Engineer: What surface does the binder cover on this target, a phage tail terminator family protein from Eubacteriales?

Analyst: It covers one face of the target's first helix, the loop and strand that follow, and a nearby loop. Structures and binding changes alike come from a computational model, and none is measured.

Engineer: The target sequence is: MTTSAQILEQLNRLLADAHGECFFYIGRCPAQFQRPCFLIEFISEEQQPATRVSVKKTSQFAVTYYGTLDDYAASDTEELLAVQDQMQSLFASGYLRLQDRALPVQLGKGERGEDWVKLDLTFDYFDDRPLPKDGGGPAEKMQEIHTNLSY

The starting design, a 94-residue minibinder, is: SSFKNELKRLLKNTFGKSEEGRRTVNKVQSLIDKADISDSKYKEIVRLLKEGEYFPSMNELRAAIQKSLGEKYKEEIIEVFKEANKMTMKQLLQ

Predicted complex (target, then binder):
Amino acid sequence: MTTSAQILEQLNRLLADAHGECFFYIGRCPAQFQRPCFLIEFISEEQQPATRVSVKKTSQFAVTYYGTLDDYAASDTEELLAVQDQMQSLFASGYLRLQDRALPVQLGKGERGEDWVKLDLTFDYFDDRPLPKDGGGPAEKMQEIHTNLSY
Amino acid sequence: SSFKNELKRLLKNTFGKSEEGRRTVNKVQSLIDKADISDSKYKEIVRLLKEGEYFPSMNELRAAIQKSLGEKYKEEIIEVFKEANKMTMKQLLQ
Repeated sequence: MTTSAQILEQLNRLLADAHGECFFYIGRCPAQFQRPCFLIEFISEEQQPATRVSVKKTSQFAVTYYGTLDDYAASDTEELLAVQDQMQSLFASGYLRLQDRALPVQLGKGERGEDWVKLDLTFDYFDDRPLPKDGGGPAEKMQEIHTNLSY
Repeated sequence: SSFKNELKRLLKNTFGKSEEGRRTVNKVQSLIDKADISDSKYKEIVRLLKEGEYFPSMNELRAAIQKSLGEKYKEEIIEVFKEANKMTMKQLLQ
């Protein structure tokens, strides 16, 4: 079973490996955050039944880079564009590799402000259906069937 | 020095509950020892870590170390905090 926490951890790991000089925040930046940094956000997740034993998940995340400030509270345009290109290149394969599978990723259009660039990420994938917690009816206790073959 | 001991106590109390936190604190202490900084630099680090309304995060620790040690130790600071960036995220998600 793939969780949004696992996706966040891998996004952080991928970015930290590539940008070890930056600070990292998850969820929100504090009022006096350190620069340059990445902010990694979970936005939403939708789940729909797919089969008897699987669900389709659509999970949305955002990665924002906040650049070093100049005297006008803006970042160097070349710095922002370089990081935008680097963030996009991290997903050039079209997927995010987790420990035991690869998730296809769709990149949103990039957004830019005076001191930031942002990349939206959408993950659309199938996952195992959880078993009922209360033990359910006998039919709902049938063995889990793995339909996900990512070799 | 009194500020060296105060910093050691502050780091243990703030980050010492987890194995990953203890490992990072040990690496930070080793780096500061190698840098052989003055007592006034220890005082500056302690002051920076105590300015907030709550206990400092790993990001605040890294910022204080960077400000006090300067560019000479930039790469060593990055290496010391490389795993702490991943550990902080892991702790928040548990």

How does it sit?

Analyst: The binder's fourth helix lies against the target's strand around Phe23. Its fifth runs along the target's helix, from Ala5 to Asp17.

Engineer: What happens on changing the binder's arginine 62 to glutamate?

Analyst: It is predicted to weaken binding greatly. Arg62 hydrogen bonds to the backbone of the target's Gly20, Glu21 and Cys22 and rests against Phe23. With glutamate, the model cannot place the binder reliably. A shorter, negative side chain probably fails because it cannot donate hydrogen bonds to backbone carbonyls.

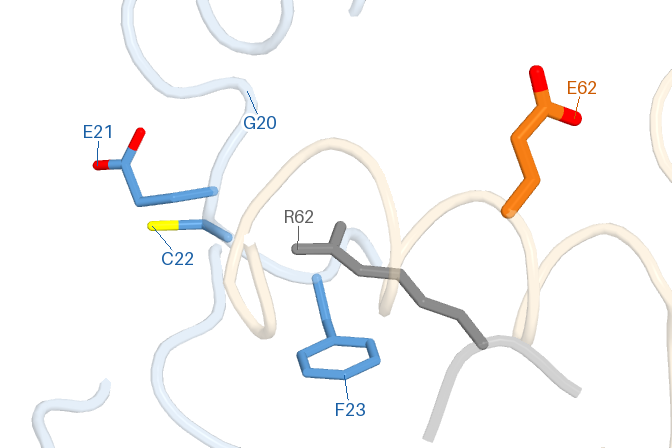
Arginine 62 to glutamate beside the target's Gly20, Glu21, Cys22 and Phe23, with the old side chain gray, the new one orange and target residues blue. In every panel, a dashed line is a polar contact in that particular model; the discussion ignores those that don't recur across predictions.

Engineer: And arginine 62 to histidine, with alanine 63 to proline?

Analyst: Predicted binding falls sharply, and the docking becomes uncertain. Histidine lacks arginine's reach, while proline could distort the helix where Ala63 meets the target's Phe23 and Gln34. Either replacement might be responsible.

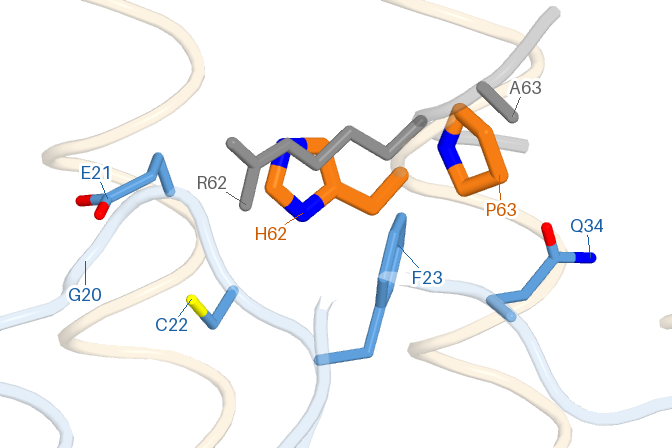
Arginine 62 to histidine and alanine 63 to proline, with the target's Gly20 to Phe23 and Gln34.

Engineer: What about glutamine 66 to leucine?

Analyst: A large weakening of binding is predicted. Gln66 only grazes the target's Phe23, yet leucine leaves no dependable binding arrangement. So light a contact does not explain the loss.

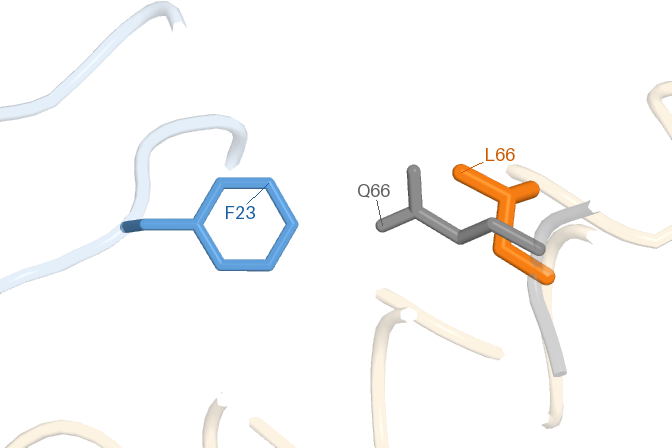
Glutamine 66 to leucine near the target's Phe23.

Engineer: How does asparagine 59 to leucine fare?

Analyst: It is predicted to weaken binding severely. Asn59 nestles against the target's Phe23 and Tyr25 and hydrogen bonds to the backbone of Phe24. Leucine is similar in size but cannot make that bond, which may be why the binder finds no clear position.

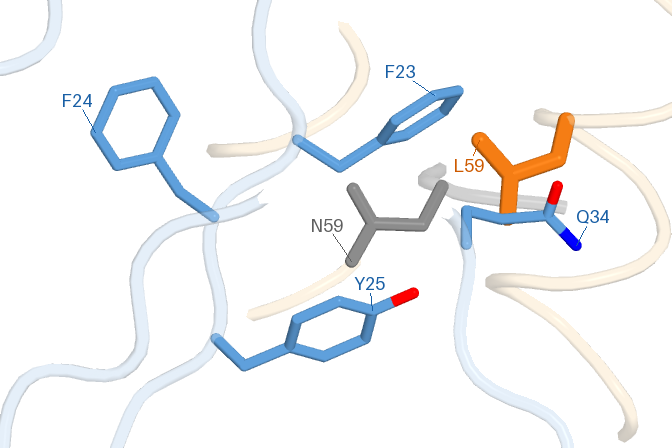
Asparagine 59 to leucine among the target's Phe23, Phe24, Tyr25 and Gln34.

Engineer: Suppose we change lysine 82 to leucine.

Analyst: Binding is expected to be far weaker, with the binder's placement in doubt. Lys82 has no lasting contact with the target here, so the cause is unclear. Its positive charge might suit the nearby Asp17 of the target.

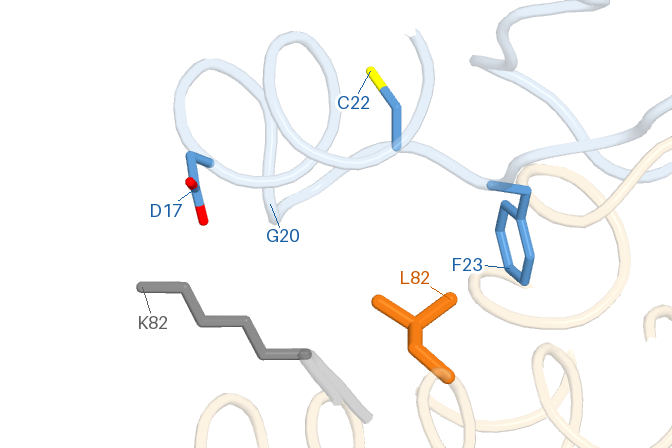
Lysine 82 to leucine, with the target's Asp17, Gly20, Cys22 and Phe23.

Engineer: What does glutamine 66 to leucine do alongside leucine 93 to asparagine?

Analyst: The pair is predicted to weaken binding greatly, leaving no trustworthy complex. Leu93 lies against the target's Ala5 and Glu9, where polar asparagine may fit less well. But Leu66 alone already gives a large predicted loss, so Asn93 cannot be judged.

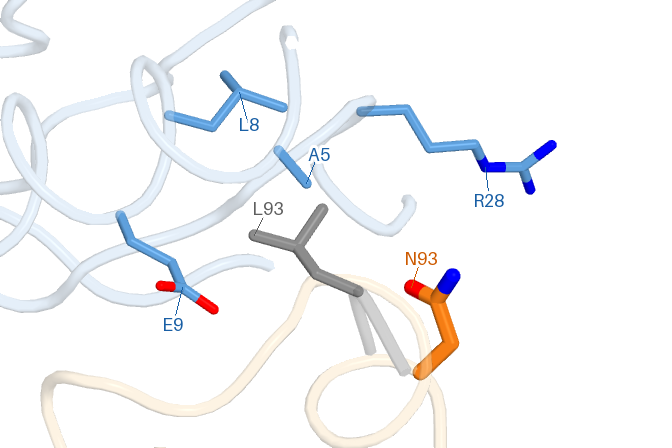
Leucine 93 to asparagine, with the target's Ala5, Leu8, Glu9 and Arg28.

Engineer: And glutamine 66 to tyrosine?

Analyst: The model predicts much weaker binding. In principle a ring could build on glutamine's faint contact with the target's Phe23, but no reliable arrangement emerges. As with leucine, the contacts leave the reason open.

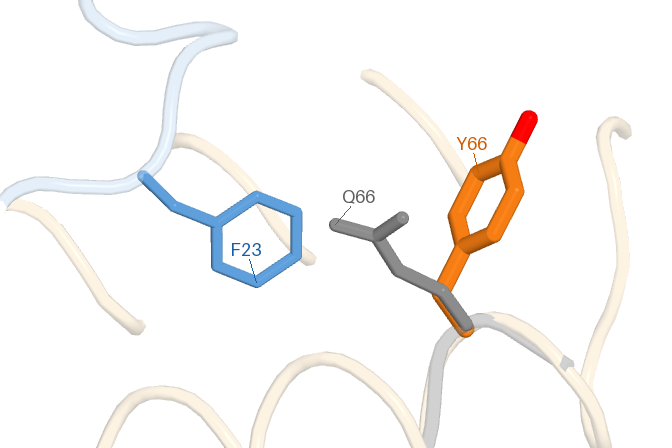
Glutamine 66 to tyrosine near the target's Phe23.

Engineer: What about asparagine 59 to proline with lysine 82 to tyrosine?

Analyst: Together they are predicted to weaken binding drastically, and the docking is unresolved. Proline cannot reproduce Asn59's hydrogen bond to the target's Phe24 and may strain the helix, while tyrosine removes the charge at 82. Their effects cannot be separated.

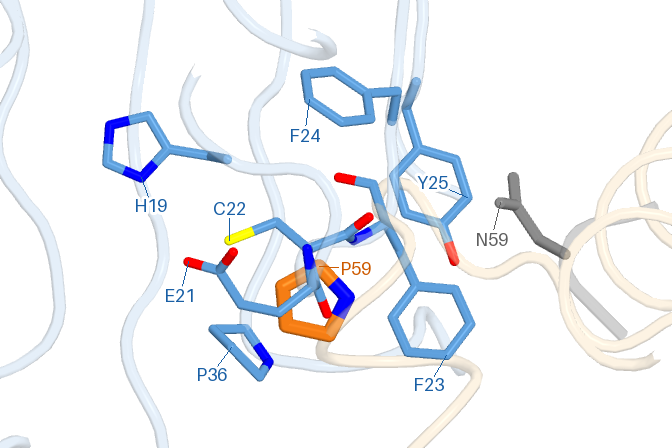
Asparagine 59 to proline, with target residues including Phe23, Phe24 and Tyr25.

Engineer: How about arginine 62 to aspartate?

Analyst: Predicted binding drops steeply, with no well-defined complex. Aspartate is even shorter than glutamate and carries the same charge, so it presumably cannot take over arginine's bonds to the target's loop backbone.

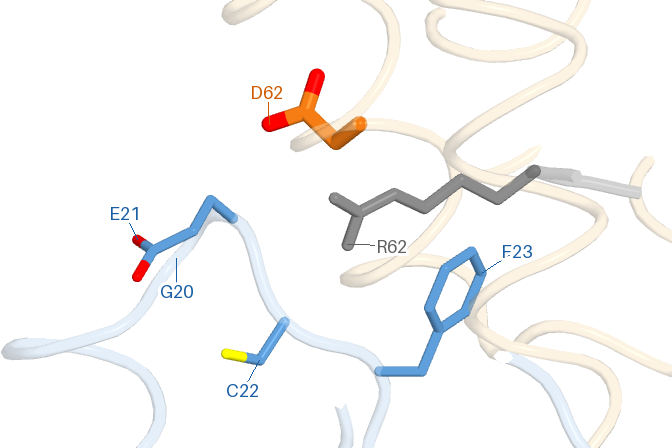
Arginine 62 to aspartate beside the target's Gly20, Glu21, Cys22 and Phe23.

Engineer: What comes of lysine 90 to leucine?

Analyst: It is predicted to weaken binding, though less severely than the earlier designs. Lys90 makes no persistent target contact, yet with leucine the binder's position becomes uncertain. Losing a positive charge near the target's Glu9 is only a possible explanation.

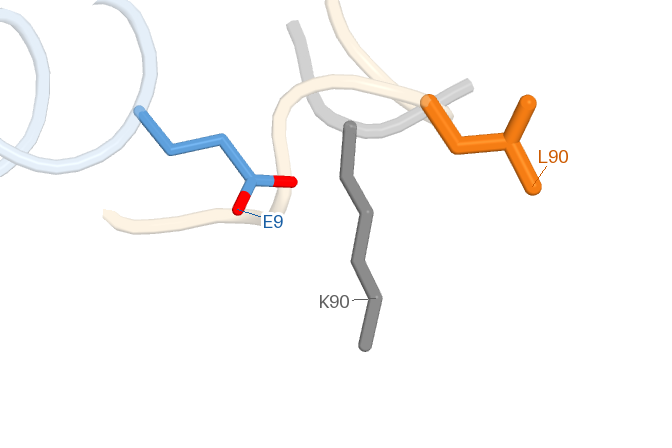
Lysine 90 to leucine near the target's Glu9.

Engineer: And glutamine 66 to isoleucine, with isoleucine 78 to alanine?

Analyst: This design is expected to bind far more weakly, and it cannot be docked with confidence. Alanine would lose much of Ile78's contact with the target's Gly20 and Glu21. However, the other replacements at 66 fare poorly on their own, so the blame cannot be assigned.

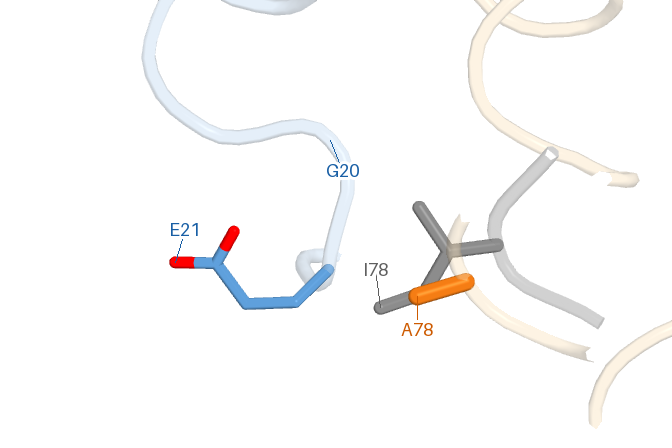
Isoleucine 78 to alanine beside the target's Gly20 and Glu21.

Engineer: What if arginine 62 to glutamate comes with lysine 82 to arginine?

Analyst: A large loss of binding is predicted, again without a settled placement. Arg82 preserves the positive charge there but does not make up for Glu62, which cannot supply arginine's bonds to the target's loop. The running best is still the starting design.

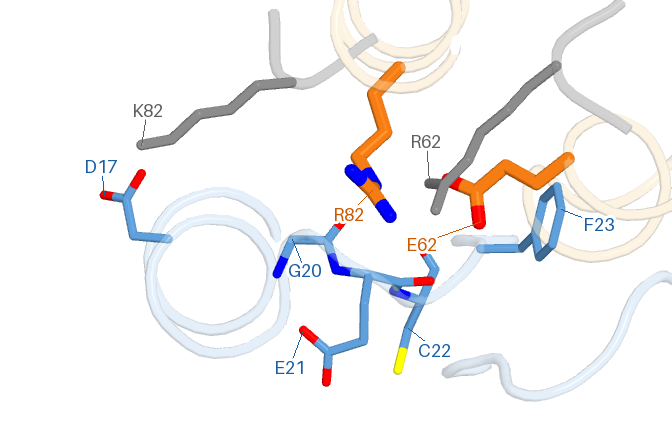
Arginine 62 to glutamate and lysine 82 to arginine, with the target's Asp17 and Gly20 to Phe23.

Engineer: What about aspartate 36 to lysine, with leucine 61 to isoleucine?

Analyst: They are predicted to strengthen binding greatly, and both carry forward into the running best. Neither position, 36 in a loop or 61 in the fourth helix, holds a target contact before or after. The binder shifts, however: its Lys82 now rests on the target's Asp17, and its Asn85 hydrogen bonds to the target's Asn12. Arg62 keeps its bond to the target's Gly20 but releases Glu21 and Cys22. The effect appears indirect, and neither replacement can be credited alone.

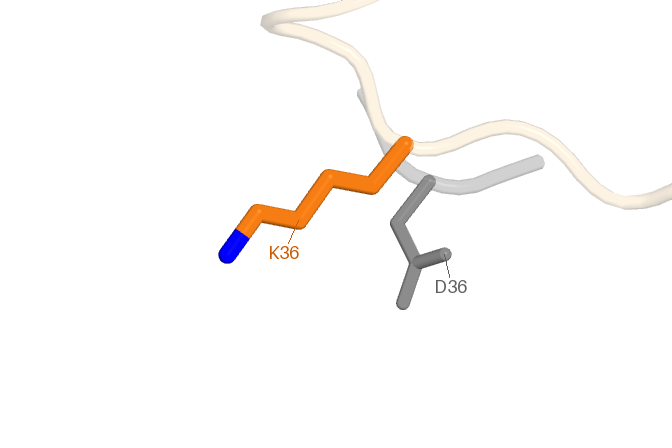
Aspartate 36 to lysine, with no target residue close enough to be drawn.

Engineer: On that design, what does arginine 62 to lysine do?

Analyst: It is predicted to weaken binding, so arginine stays. Lysine still touches the target's Phe23 and bonds to the Gly20 backbone, even adding Cys22. But the binder moves: its Asn85 and Met89 lose the target's Asn12, and its Leu93 leaves Ala5, although Met89 gains a backbone bond to Glu9. A long, positive donor seems to suit the loop, with arginine perhaps seating the fifth helix better.

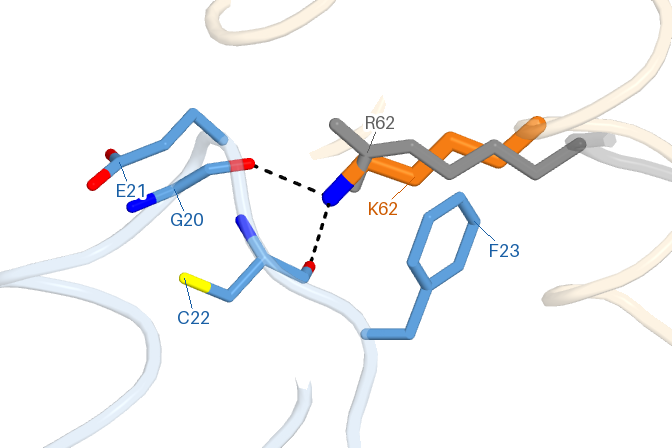
Arginine 62 to lysine beside the target's Gly20, Glu21, Cys22 and Phe23.

Engineer: And lysine 86 to tyrosine?

Analyst: Much stronger binding is predicted, and Tyr86 joins the running best. Lys86 lies against the target's Arg13 and forms a salt bridge with Asp17. Tyrosine keeps the Arg13 contact and hydrogen bonds to Asp17 instead. Its ring plausibly suits arginine better than another positive charge does. The binder's Asn85 also gains packing and hydrogen bonds with Tyr151 at the target's C-terminus, which may contribute.

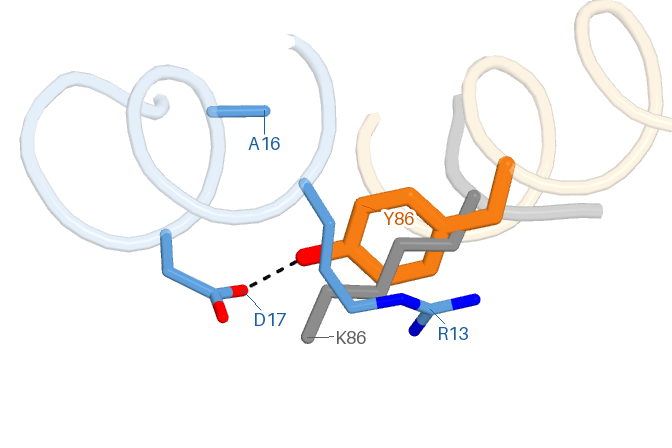
Lysine 86 to tyrosine, with the target's Arg13, Ala16 and Asp17.

Engineer: How does methionine 58 to tyrosine fare with methionine 89 to isoleucine?

Analyst: The combination is predicted to weaken binding, and both methionines stay. Tyr58 still touches the target's Tyr151 but loses Met58's backbone bond with Ser150. Met89 spans the target's Leu8, Glu9, Asn12 and Ile26 and bonds to Tyr151 through its backbone, whereas shorter, branched isoleucine keeps only Asn12 and Ile26. The binder's Lys90 and Leu93 pick up Glu9 and Leu8, but its Ser57 and Asn85 lose bonds to Tyr151. Reach at 89 may matter, though that replacement is not isolated.

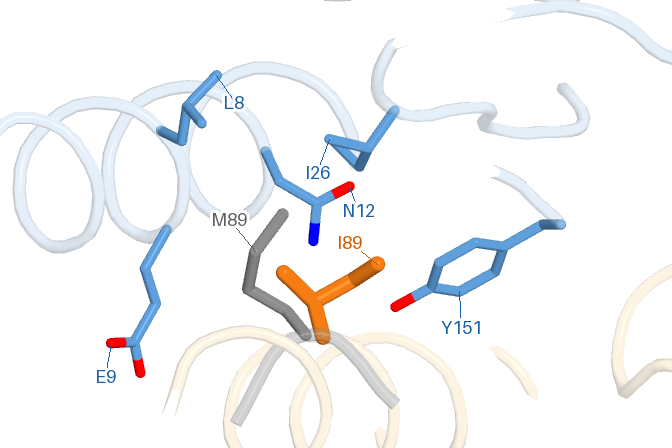
Methionine 89 to isoleucine among the target's Leu8, Glu9, Asn12, Ile26 and Tyr151.

Engineer: What happens with serine 57 to glycine?

Analyst: It is predicted to strengthen binding, and it enters the running best. Ser57 touches the target's Tyr151 and bonds to its backbone, while glycine makes no steady contact. The binder repositions, and its Met58 and Asn59 also let go of the target's tail. In exchange, its Glu53 forms a salt bridge with the target's Arg28, and its Phe55 settles on Phe24 and Ile26. Glycine may let this end of the fourth helix favor the target's body over its tail.

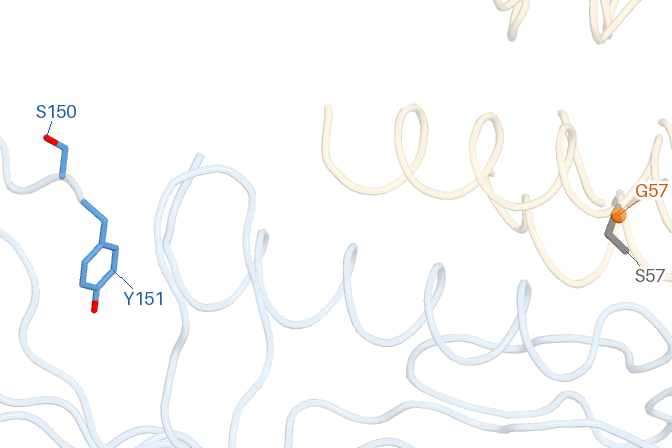
Serine 57 to glycine, with the target's Ser150 and Tyr151.

Engineer: And glutamate 53 to phenylalanine, with asparagine 59 to lysine?

Analyst: Binding is expected to weaken greatly, with no reliable docking, so neither is kept. Phenylalanine cannot form Glu53's salt bridge with the target's Arg28, and lysine may be too long for Asn59's place against the Phe24 backbone. Either could account for the loss.

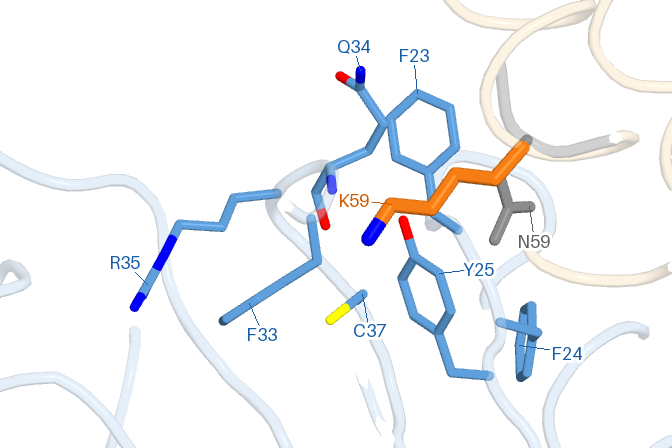
Asparagine 59 to lysine, with target residues including Phe23, Phe24, Tyr25 and Gln34.

Engineer: Which design is best overall?

Analyst: The one combining aspartate 36 to lysine, serine 57 to glycine, leucine 61 to isoleucine and lysine 86 to tyrosine. It is predicted to bind far more strongly than the start, with a confidently modelled interface.

Its sequence is: SSFKNELKRLLKNTFGKSEEGRRTVNKVQSLIDKAKISDSKYKEIVRLLKEGEYFPGMNEIRAAIQKSLGEKYKEEIIEVFKEANYMTMKQLLQ

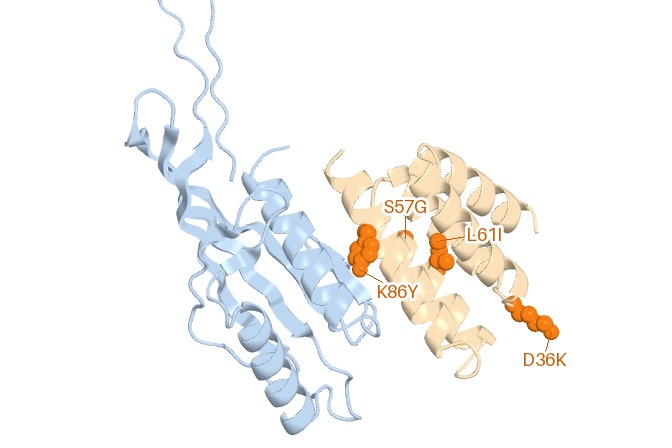
The whole final complex, with the target pale blue, the binder pale orange and side chains that differ from the start as orange spheres.

Engineer: So what does this target want from a binder?

Analyst: Along the target's strand and loop, the predictions favor polar side chains that reach the backbone: a compact asparagine at binder position 59 for Phe24, and arginine at 62 for Gly20. Around them, the binder's Phe55, Pro56, Ala63 and Ile78 provide nonpolar packing, while its Glu53 and Glu60 meet the target's Arg28 and Gln34.

Along the target's helix, they favor tyrosine at 86 against Arg13 and Asp17, supported by the binder's Lys82 and Asn85. The binder's Met89, Leu92 and Leu93 supply hydrophobic cover from the target's first helix across to Ile26. Glycine at 57 and the Lys36 and Ile61 pair appear to help indirectly.

The predictions disfavor acids or lysine at 62, leucine at 59, and hydrophobic replacements at 66, 82 and 90, even where the original side chain hardly meets the target. Prolines at 59 and 63 look risky, though each appears only in combination. Contacts with the target's tail seem expendable when the binder gains a better hold on its strand and Arg28.